Engineer: This site asks a binder to cover an oily, aromatic patch while also satisfying the lysines and arginines beside it. The target is an ECF-subfamily RNA polymerase sigma-70 factor from Chitinophaga, possibly a single domain, and the binder is an 83-residue minibinder.

Target sequence: MELLDRIRQGDEAAFGNFFDEHHANLFFFFRKKTGSDFLAEELVQLTFIKLWNNRHGLNLAVALPVQLFRIARTTLIDKLRTEAVANKRMDALSEALETTVATPSLYEEKEVMERLHAAINKLPPARRTIFRMNRLEGFTHKEIAHHLNISPRTVEHQISHAVRQLLQWLF

Starting binder: MDYEKIYNEVMKAKNAKELKEYFDRVIKEIIEKVESAEVLDDIVFFTKLLPTPTDPEKLKVFLEFQDRVEEILEEKEEEEANQ

Backbone model:
């Protein structure tokens, strides 16, 4: 039974072997395209998740590695598009945070600051503390990690989650 | 680039001579039509997904093809870096 047919039928071992064969090449491809180990790892996972979840819709007339190649490229494009949107929203959040530090008196700026303060207060306590230290008080990730006795990776994740939650609540 | 056709022609090639003639045509198409390192990156990645021949003569041709495509990419990257 051909590899594609086994995967379409839900053969997880066949899928795992296909993953093992190609994941390193995908990682290096994504790493070169994005410049980020973390994003490359995420893209490899997303690509194989998409392949597995859509296994019933695979084209039997097309070799599986060709279909993997197509999914990898579309996954990259989709991720980069999402990153571009997030960057624009990040810029807007950064401007709002700068307004919070400034002493604005305009009615529109006051309303934005109130929404931002309310959103920050909705963050879980630990995440809120880390976010405030980094974005409002200016501490680096390393300084926060040192002060709180946690890993820099944990600080990074907490800030990323905080930004994602604030963007979701404000935009 | 017709990636599906390339995959199929590698699978179909009867011998190293046929494979080399086909790869030479692919290389010519790459040189004539591909203008960016970004597209060449896609092509290099794709060549690593191609089925690796077990026949020693085909394998030599196959590895030479992969090396040549990477060489073209490196040259293009140097050109773009100097602009």
């Amino acid at each position: 039974m051909e590899l594609l047919d086994r995967i379409r039928q839900g053969d997880e071992a066949a899928f795992g072997n296909f993953f093992d064969e190609h994941h390193a090449n995908l990682f290096f491809f994504f790493r070169k395209k994005t410049g980020s180990d973390f994003l490359a790892e995420e893209l490899v996972q997303l690509t194989f998740i998409k392949l597995w979840n859509n296994r019933h819709g695979l084209n039997l007339a097309v070799a599986l590695p060709v279909q993997l190649f197509r999914i990898a490229r579309t996954t990259l494009i989709d991720k980069l598009r999402t990153e571009a949107v997030a960057n624009k929203r990040m810029d807007a959040l950064s401007e709002a945070l700068e307004t919070t530090v400034a002493t604005p008196s305009l009615y529109e700026e006051k309303e934005v600051m109130e929404r931002l303060h309310a959103a920050i207060n909705k963050l879980p306590p630990a995440r809120r503390t880390i976010f405030r230290m980094n974005r409002l008080e200016g501490f680096t990730h390393k300084e926060i990690a040192h002060h709180l006795n946690i890993s820099p990776r944990t600080v990074e994740h907490q800030i990323s989650h905080a930004v994602r939650q604030l963007l979701q609540w404000l935009f | 680039m017709d990636y599906e056709k390339i995959y199929n022609e590698v699978m179909k090639a009867k011998n190293a001579k046929e494979l080399k003639e086909y790869f030479d045509r692919v290389i010519k198409e790459i040189i004539e039509k591909v203008e960016s390192a970004e597209v060449l990156d896609d092509i290099v990645f794709f060549t690593k997904l191609l089925p690796t021949p077990t026949d020693p003569e085909k394998l030599k041709v196959f590895l030479e093809f992969q090396d040549r495509v990477e060489e073209i990419l490196e040259e293009k990257e140097e050109e773009e870096a100097n602009q």

How do they meet?

Analyst: All structures and outcomes here are computed, with no measured affinities behind them. Binder helix 3 lays Phe45, Phe46 and Leu49 around target Phe69, while helix 1 adds Tyr3 and Tyr7. The binder's Glu4, Asp41, Asp42 and Glu77 pair with the target's basic residues.

Engineer: Round 1 is F46M, in helix 3. How does it fare?

Analyst: It is predicted to destabilize the complex greatly. Binder Phe46 rests against target Val66 and Phe69, whereas the methionine variant cannot be placed reliably. A flexible chain probably substitutes poorly for the flat ring. The starting design remains the running best.

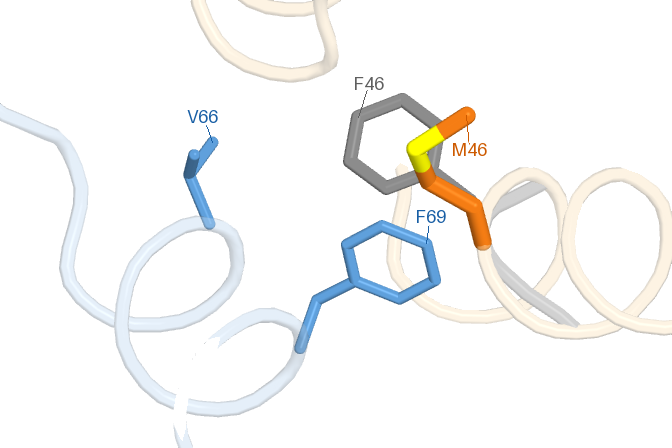
F46M is overlaid on the earlier pose, with the old side chain gray, the new one orange, and target Val66 and Phe69 blue. Throughout, dashed lines are the polar contacts of just the one model drawn; only those that persist from model to model count as bonds in the text.

Engineer: What about E38D, in the same helix, in round 2?

Analyst: This mutation is predicted to stabilize the complex. Aspartate keeps the backbone hydrogen bond to target Lys33 and adds a salt bridge to it, suggesting that the shorter chain positions the charge better. Binder Leu49 also gains contact with target Pro65. This becomes the running best.

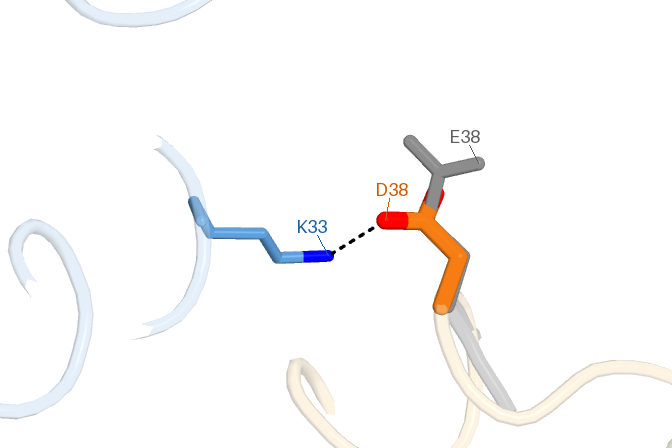
E38D is shown with target Lys33.

Engineer: Round 3 tries F46W.

Analyst: Strong destabilization is predicted, so Phe46 stays. No dependable binding arrangement emerges. Tryptophan is aromatic too, but may be too bulky for the space phenylalanine fills against target Val66 and Phe69.

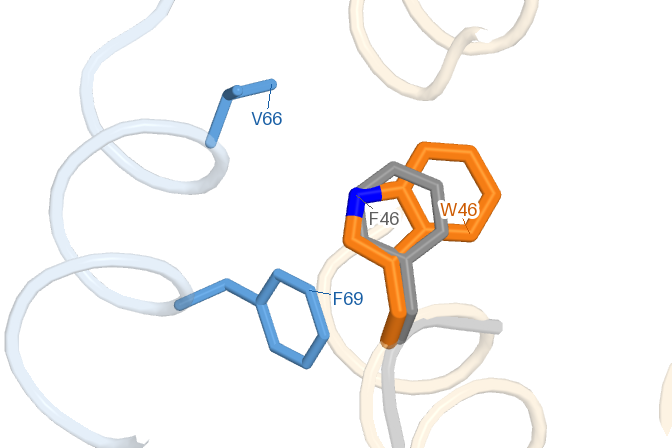
F46W appears beside target Val66 and Phe69.

Engineer: And D42F, also in helix 3, in round 4?

Analyst: It is predicted to destabilize the complex severely and is dropped. Binder Asp42 forms salt bridges with target Lys33 and Arg73 while touching Phe69. The variant's placement is uncertain, but a neutral ring cannot supply those charge pairs, which probably matters.

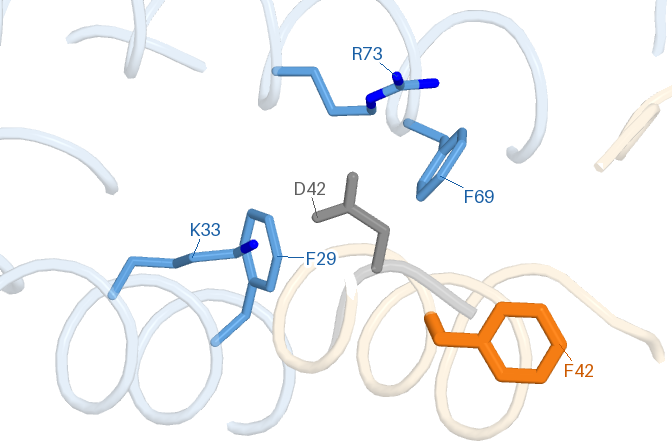
D42F is overlaid on the earlier pose among target Phe29, Lys33, Phe69 and Arg73.

Engineer: Round 5 combines Y3H/E77L, in helices 1 and 4.

Analyst: The pair is predicted to destabilize the complex greatly, and neither is kept. Binder Tyr3 lies against target Phe69, and binder Glu77 pairs with target Lys32. Histidine offers a smaller ring and leucine no charge, but without a trustworthy pose or separate variants, the blame cannot be divided.

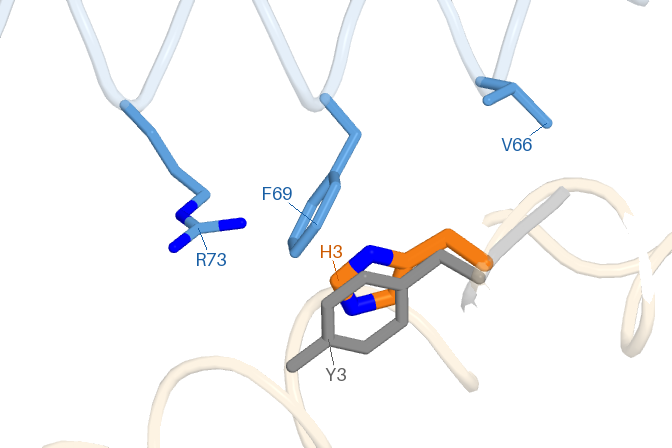
Y3H is overlaid on the earlier pose near target Val66, Phe69 and Arg73.

Engineer: What does D41E/L63E, in helices 3 and 4, do in round 6?

Analyst: It is predicted to stabilize the complex, and both mutations join the running best. Binder Glu41 still touches target Lys32, but also reaches Lys33 and moves its salt bridge there. Binder Asp42 gains contact with target Phe29. Binder position 63 makes no lasting target contact either way. The longer reach at 41 is a plausible cause, though neither mutation is tested alone.

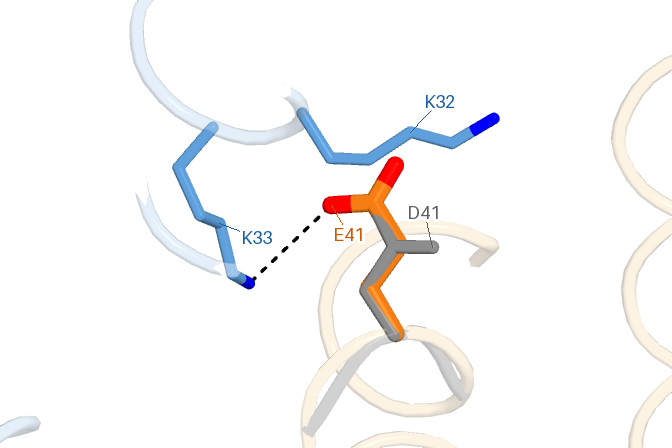
D41E is shown with target Lys32 and Lys33.

Engineer: Round 7 is M11A, in helix 1.

Analyst: The prediction is a more stable complex, so Ala11 is carried forward. Neither side chain holds a steady contact with the target, and the contacts do not explain the gain.

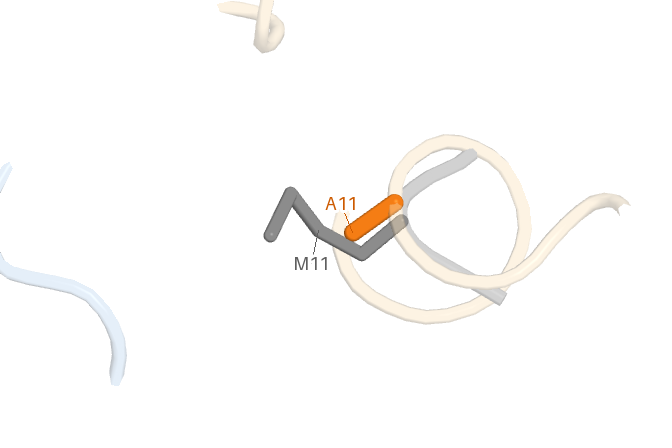
M11A is shown with no target residue close enough to draw.

Engineer: How about E77R in round 8?

Analyst: It is predicted to destabilize the complex, so Glu77 stays. Arginine loses the salt bridge to target Lys32 and finds no steady partner, while binder Glu41 loses its bridge to target Lys33. A positive charge probably suits this lysine-bearing edge poorly.

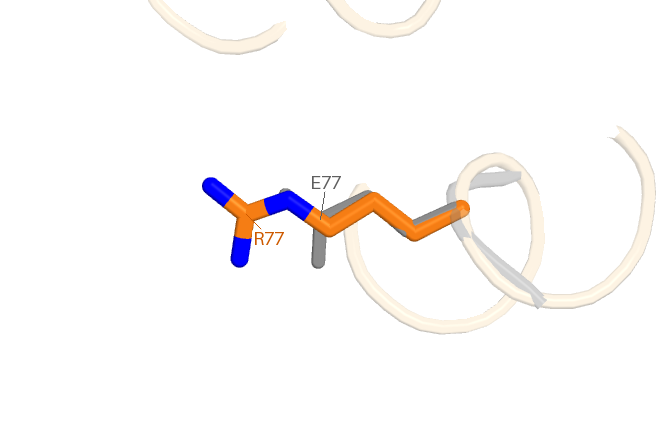
E77R is shown with the old binder overlaid on the new pose and no target residue near enough to draw.

Engineer: Round 9 makes D38E/E41D.

Analyst: Restoring these starting residues is predicted to destabilize the complex, and the running best stands. Binder Glu38 retains only the backbone hydrogen bond to target Lys33, and binder Asp41 returns to target Lys32. Both bridges to Lys33 vanish with no change in net charge, suggesting that carboxylate placement matters.

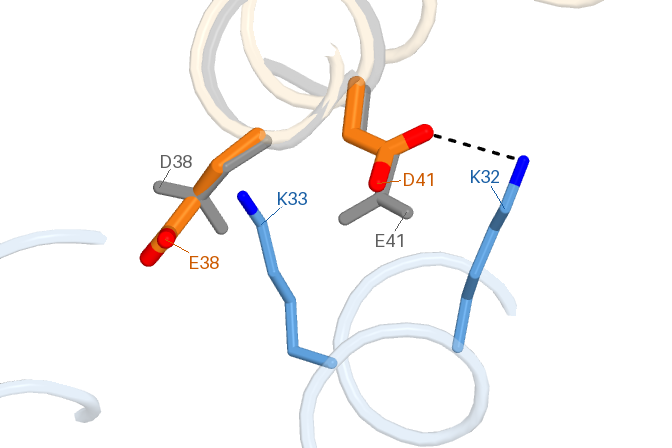
D38E/E41D appears with target Lys32 and Lys33.

Engineer: What follows from F45W/E77D in round 10?

Analyst: Together they are predicted to destabilize the complex and are set aside. Tryptophan keeps the contacts with target Asn25, Leu26, Phe29 and Phe69 and adds Ala72, while aspartate still pairs with target Lys32. Nothing in these contacts accounts for the setback, and either mutation could be responsible.

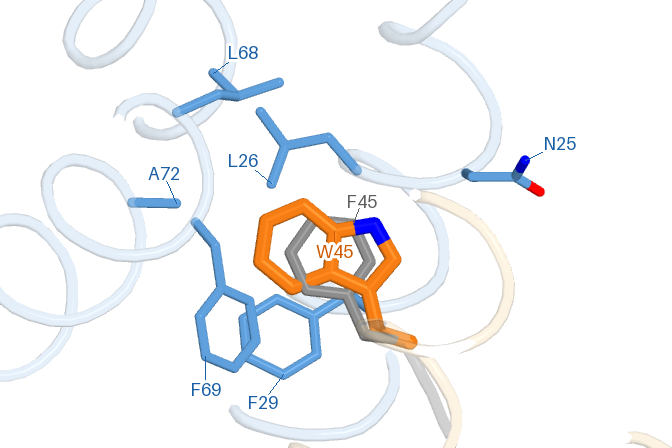
F45W is shown among target Asn25, Leu26, Phe29, Leu68, Phe69 and Ala72.

Engineer: Round 11 applies F46M to the current running best.

Analyst: Again it is predicted to destabilize the complex greatly, and Phe46 is retained. Methionine touches target Phe69 but loses Val66, and binder Asp42 loses contact with target Phe69. Binder Tyr3 picks up target Pro65 and Val66, and binder Phe45 picks up target Ala72, but these additions apparently cannot replace the ring's fit.

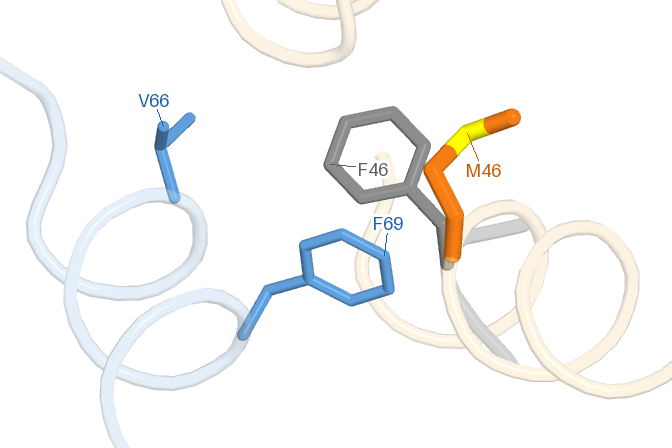
F46M appears beside target Val66 and Phe69.

Engineer: And D38E/F46Y in round 12?

Analyst: A much less stable complex is predicted, so both are discarded. Binder position 38 gives up its salt bridge to target Lys33, and binder Asp42 loses target Phe29. Tyrosine still meets target Val66 and Phe69. Its hydroxyl may be costly in that oily setting, but its effect is not isolated.

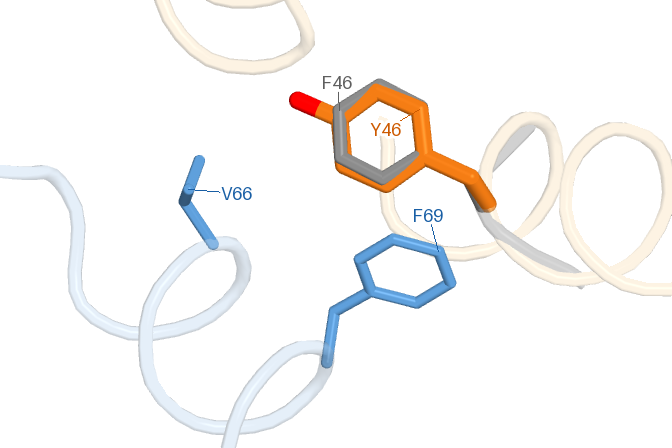
F46Y is shown with target Val66 and Phe69.

Engineer: Round 13 pairs Y3E/F45I.

Analyst: This is predicted to destabilize the complex sharply and is not kept. Binder Glu3 still touches target Phe69 and gains a salt bridge to Arg73. Isoleucine keeps the partners of binder Phe45, while binder Asp42 loses target Phe69. Removing two rings may thin the packing even where contacts persist, though their shares are unknown.

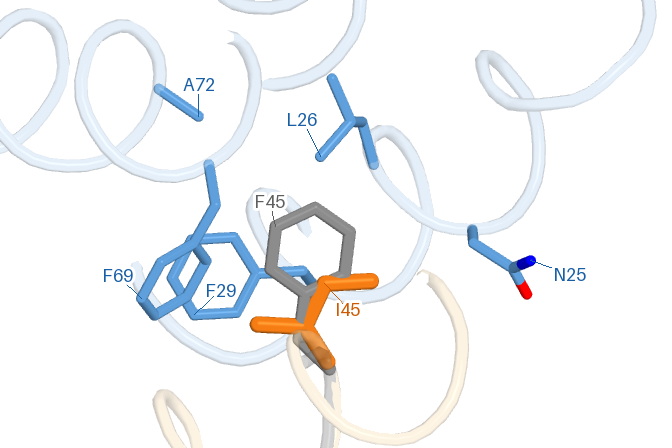
F45I is shown among target Asn25, Leu26, Phe29, Phe69 and Ala72.

Engineer: What happens with D42Q/F46M in round 14?

Analyst: The pair is predicted to destabilize the complex greatly, leaving the running best unchanged. No reliable pose is found. Glutamine lacks the charge that pairs with target Lys33 and Arg73, and methionine lacks the ring against target Val66 and Phe69. Since F46M alone is already very unfavorable, this says little about glutamine.

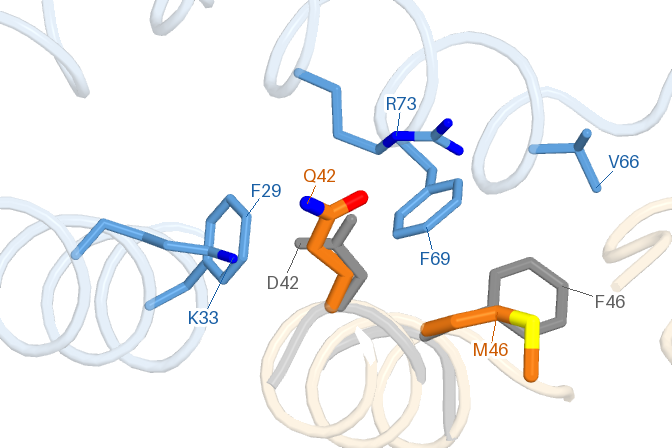
D42Q/F46M is overlaid on the earlier pose with target Phe29, Lys33, Val66, Phe69 and Arg73.

Engineer: Round 15 tries Y3R.

Analyst: On its own, it is predicted to destabilize the complex strongly, so Tyr3 stays. Arginine still touches target Phe69, and binder Glu4 gains packing against target Arg70, so the contacts give no clear cause. Losing the ring or adding positive charge near a basic surface may be responsible.

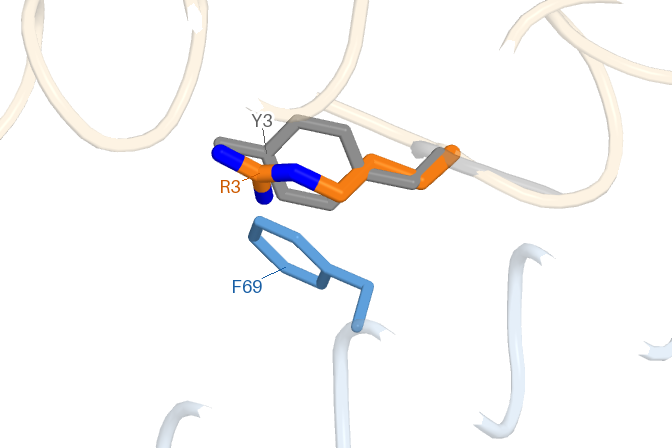
Y3R is shown near target Phe69, with the old binder overlaid on the new pose.

Engineer: How does E4M/D42E, in helices 1 and 3, fare in round 16?

Analyst: It is predicted to destabilize the complex by a wide margin, and neither mutation is adopted. Methionine keeps contact with target Val62 but forfeits the salt bridge to Arg70. Binder Glu42 lies against target Phe29, Phe69 and Arg73 and still pairs with Arg73, but loses Lys33. Either missing bridge could contribute.

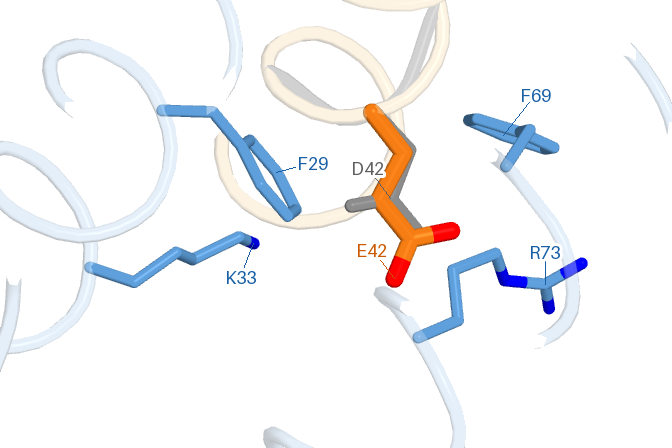
D42E appears among target Phe29, Lys33, Phe69 and Arg73.

Engineer: Which design is best overall?

Analyst: The one from round 7, carrying M11A/E38D/D41E/L63E. Together these are predicted to stabilize the complex greatly relative to the start, and the interface is modelled with confidence.

Final binder: MDYEKIYNEVAKAKNAKELKEYFDRVIKEIIEKVESADVLEDIVFFTKLLPTPTDPEKLKVFEEFQDRVEEILEEKEEEEANQ

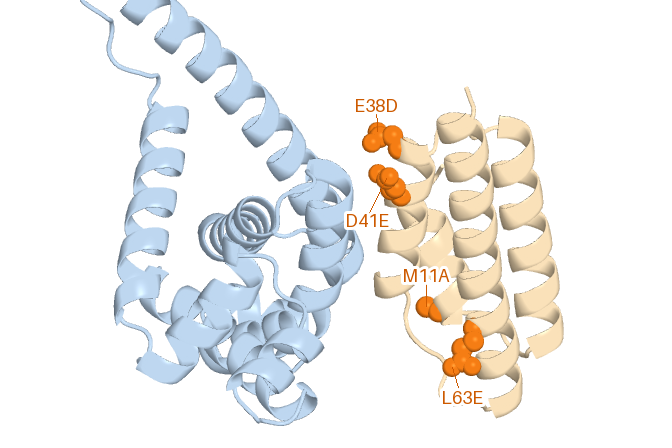
The final complex has the target in pale blue and the binder in pale orange, with the M11A/E38D/D41E/L63E side chains as orange spheres.

Engineer: So what does this target want from a binder?

Analyst: The predictions favor an aromatic center bordered by well-placed acids. Binder Phe46 covers target Val66 and Phe69, with binder Tyr3, Phe45 and Leu49 also gathered around Phe69. Binder Tyr7 and Lys48 extend the interface, though they, like Leu49, are never varied.

Around that center, the favored binder directs Asp38, Glu41 and Asp42 at target Lys33, with Asp42 also reaching target Arg73. Binder Glu77 pairs with target Lys32, and binder Glu4 with target Arg70. The evidence for binder positions 4, 41 and 45 comes only from paired mutations, and Ala11 and Glu63 have no evident interface role.

In the binder, the predictions argue against methionine or tryptophan at 46, phenylalanine at 42, and arginine at 3 or 77. They also caution against treating aspartate and glutamate as interchangeable, since one methylene can decide whether a salt bridge forms.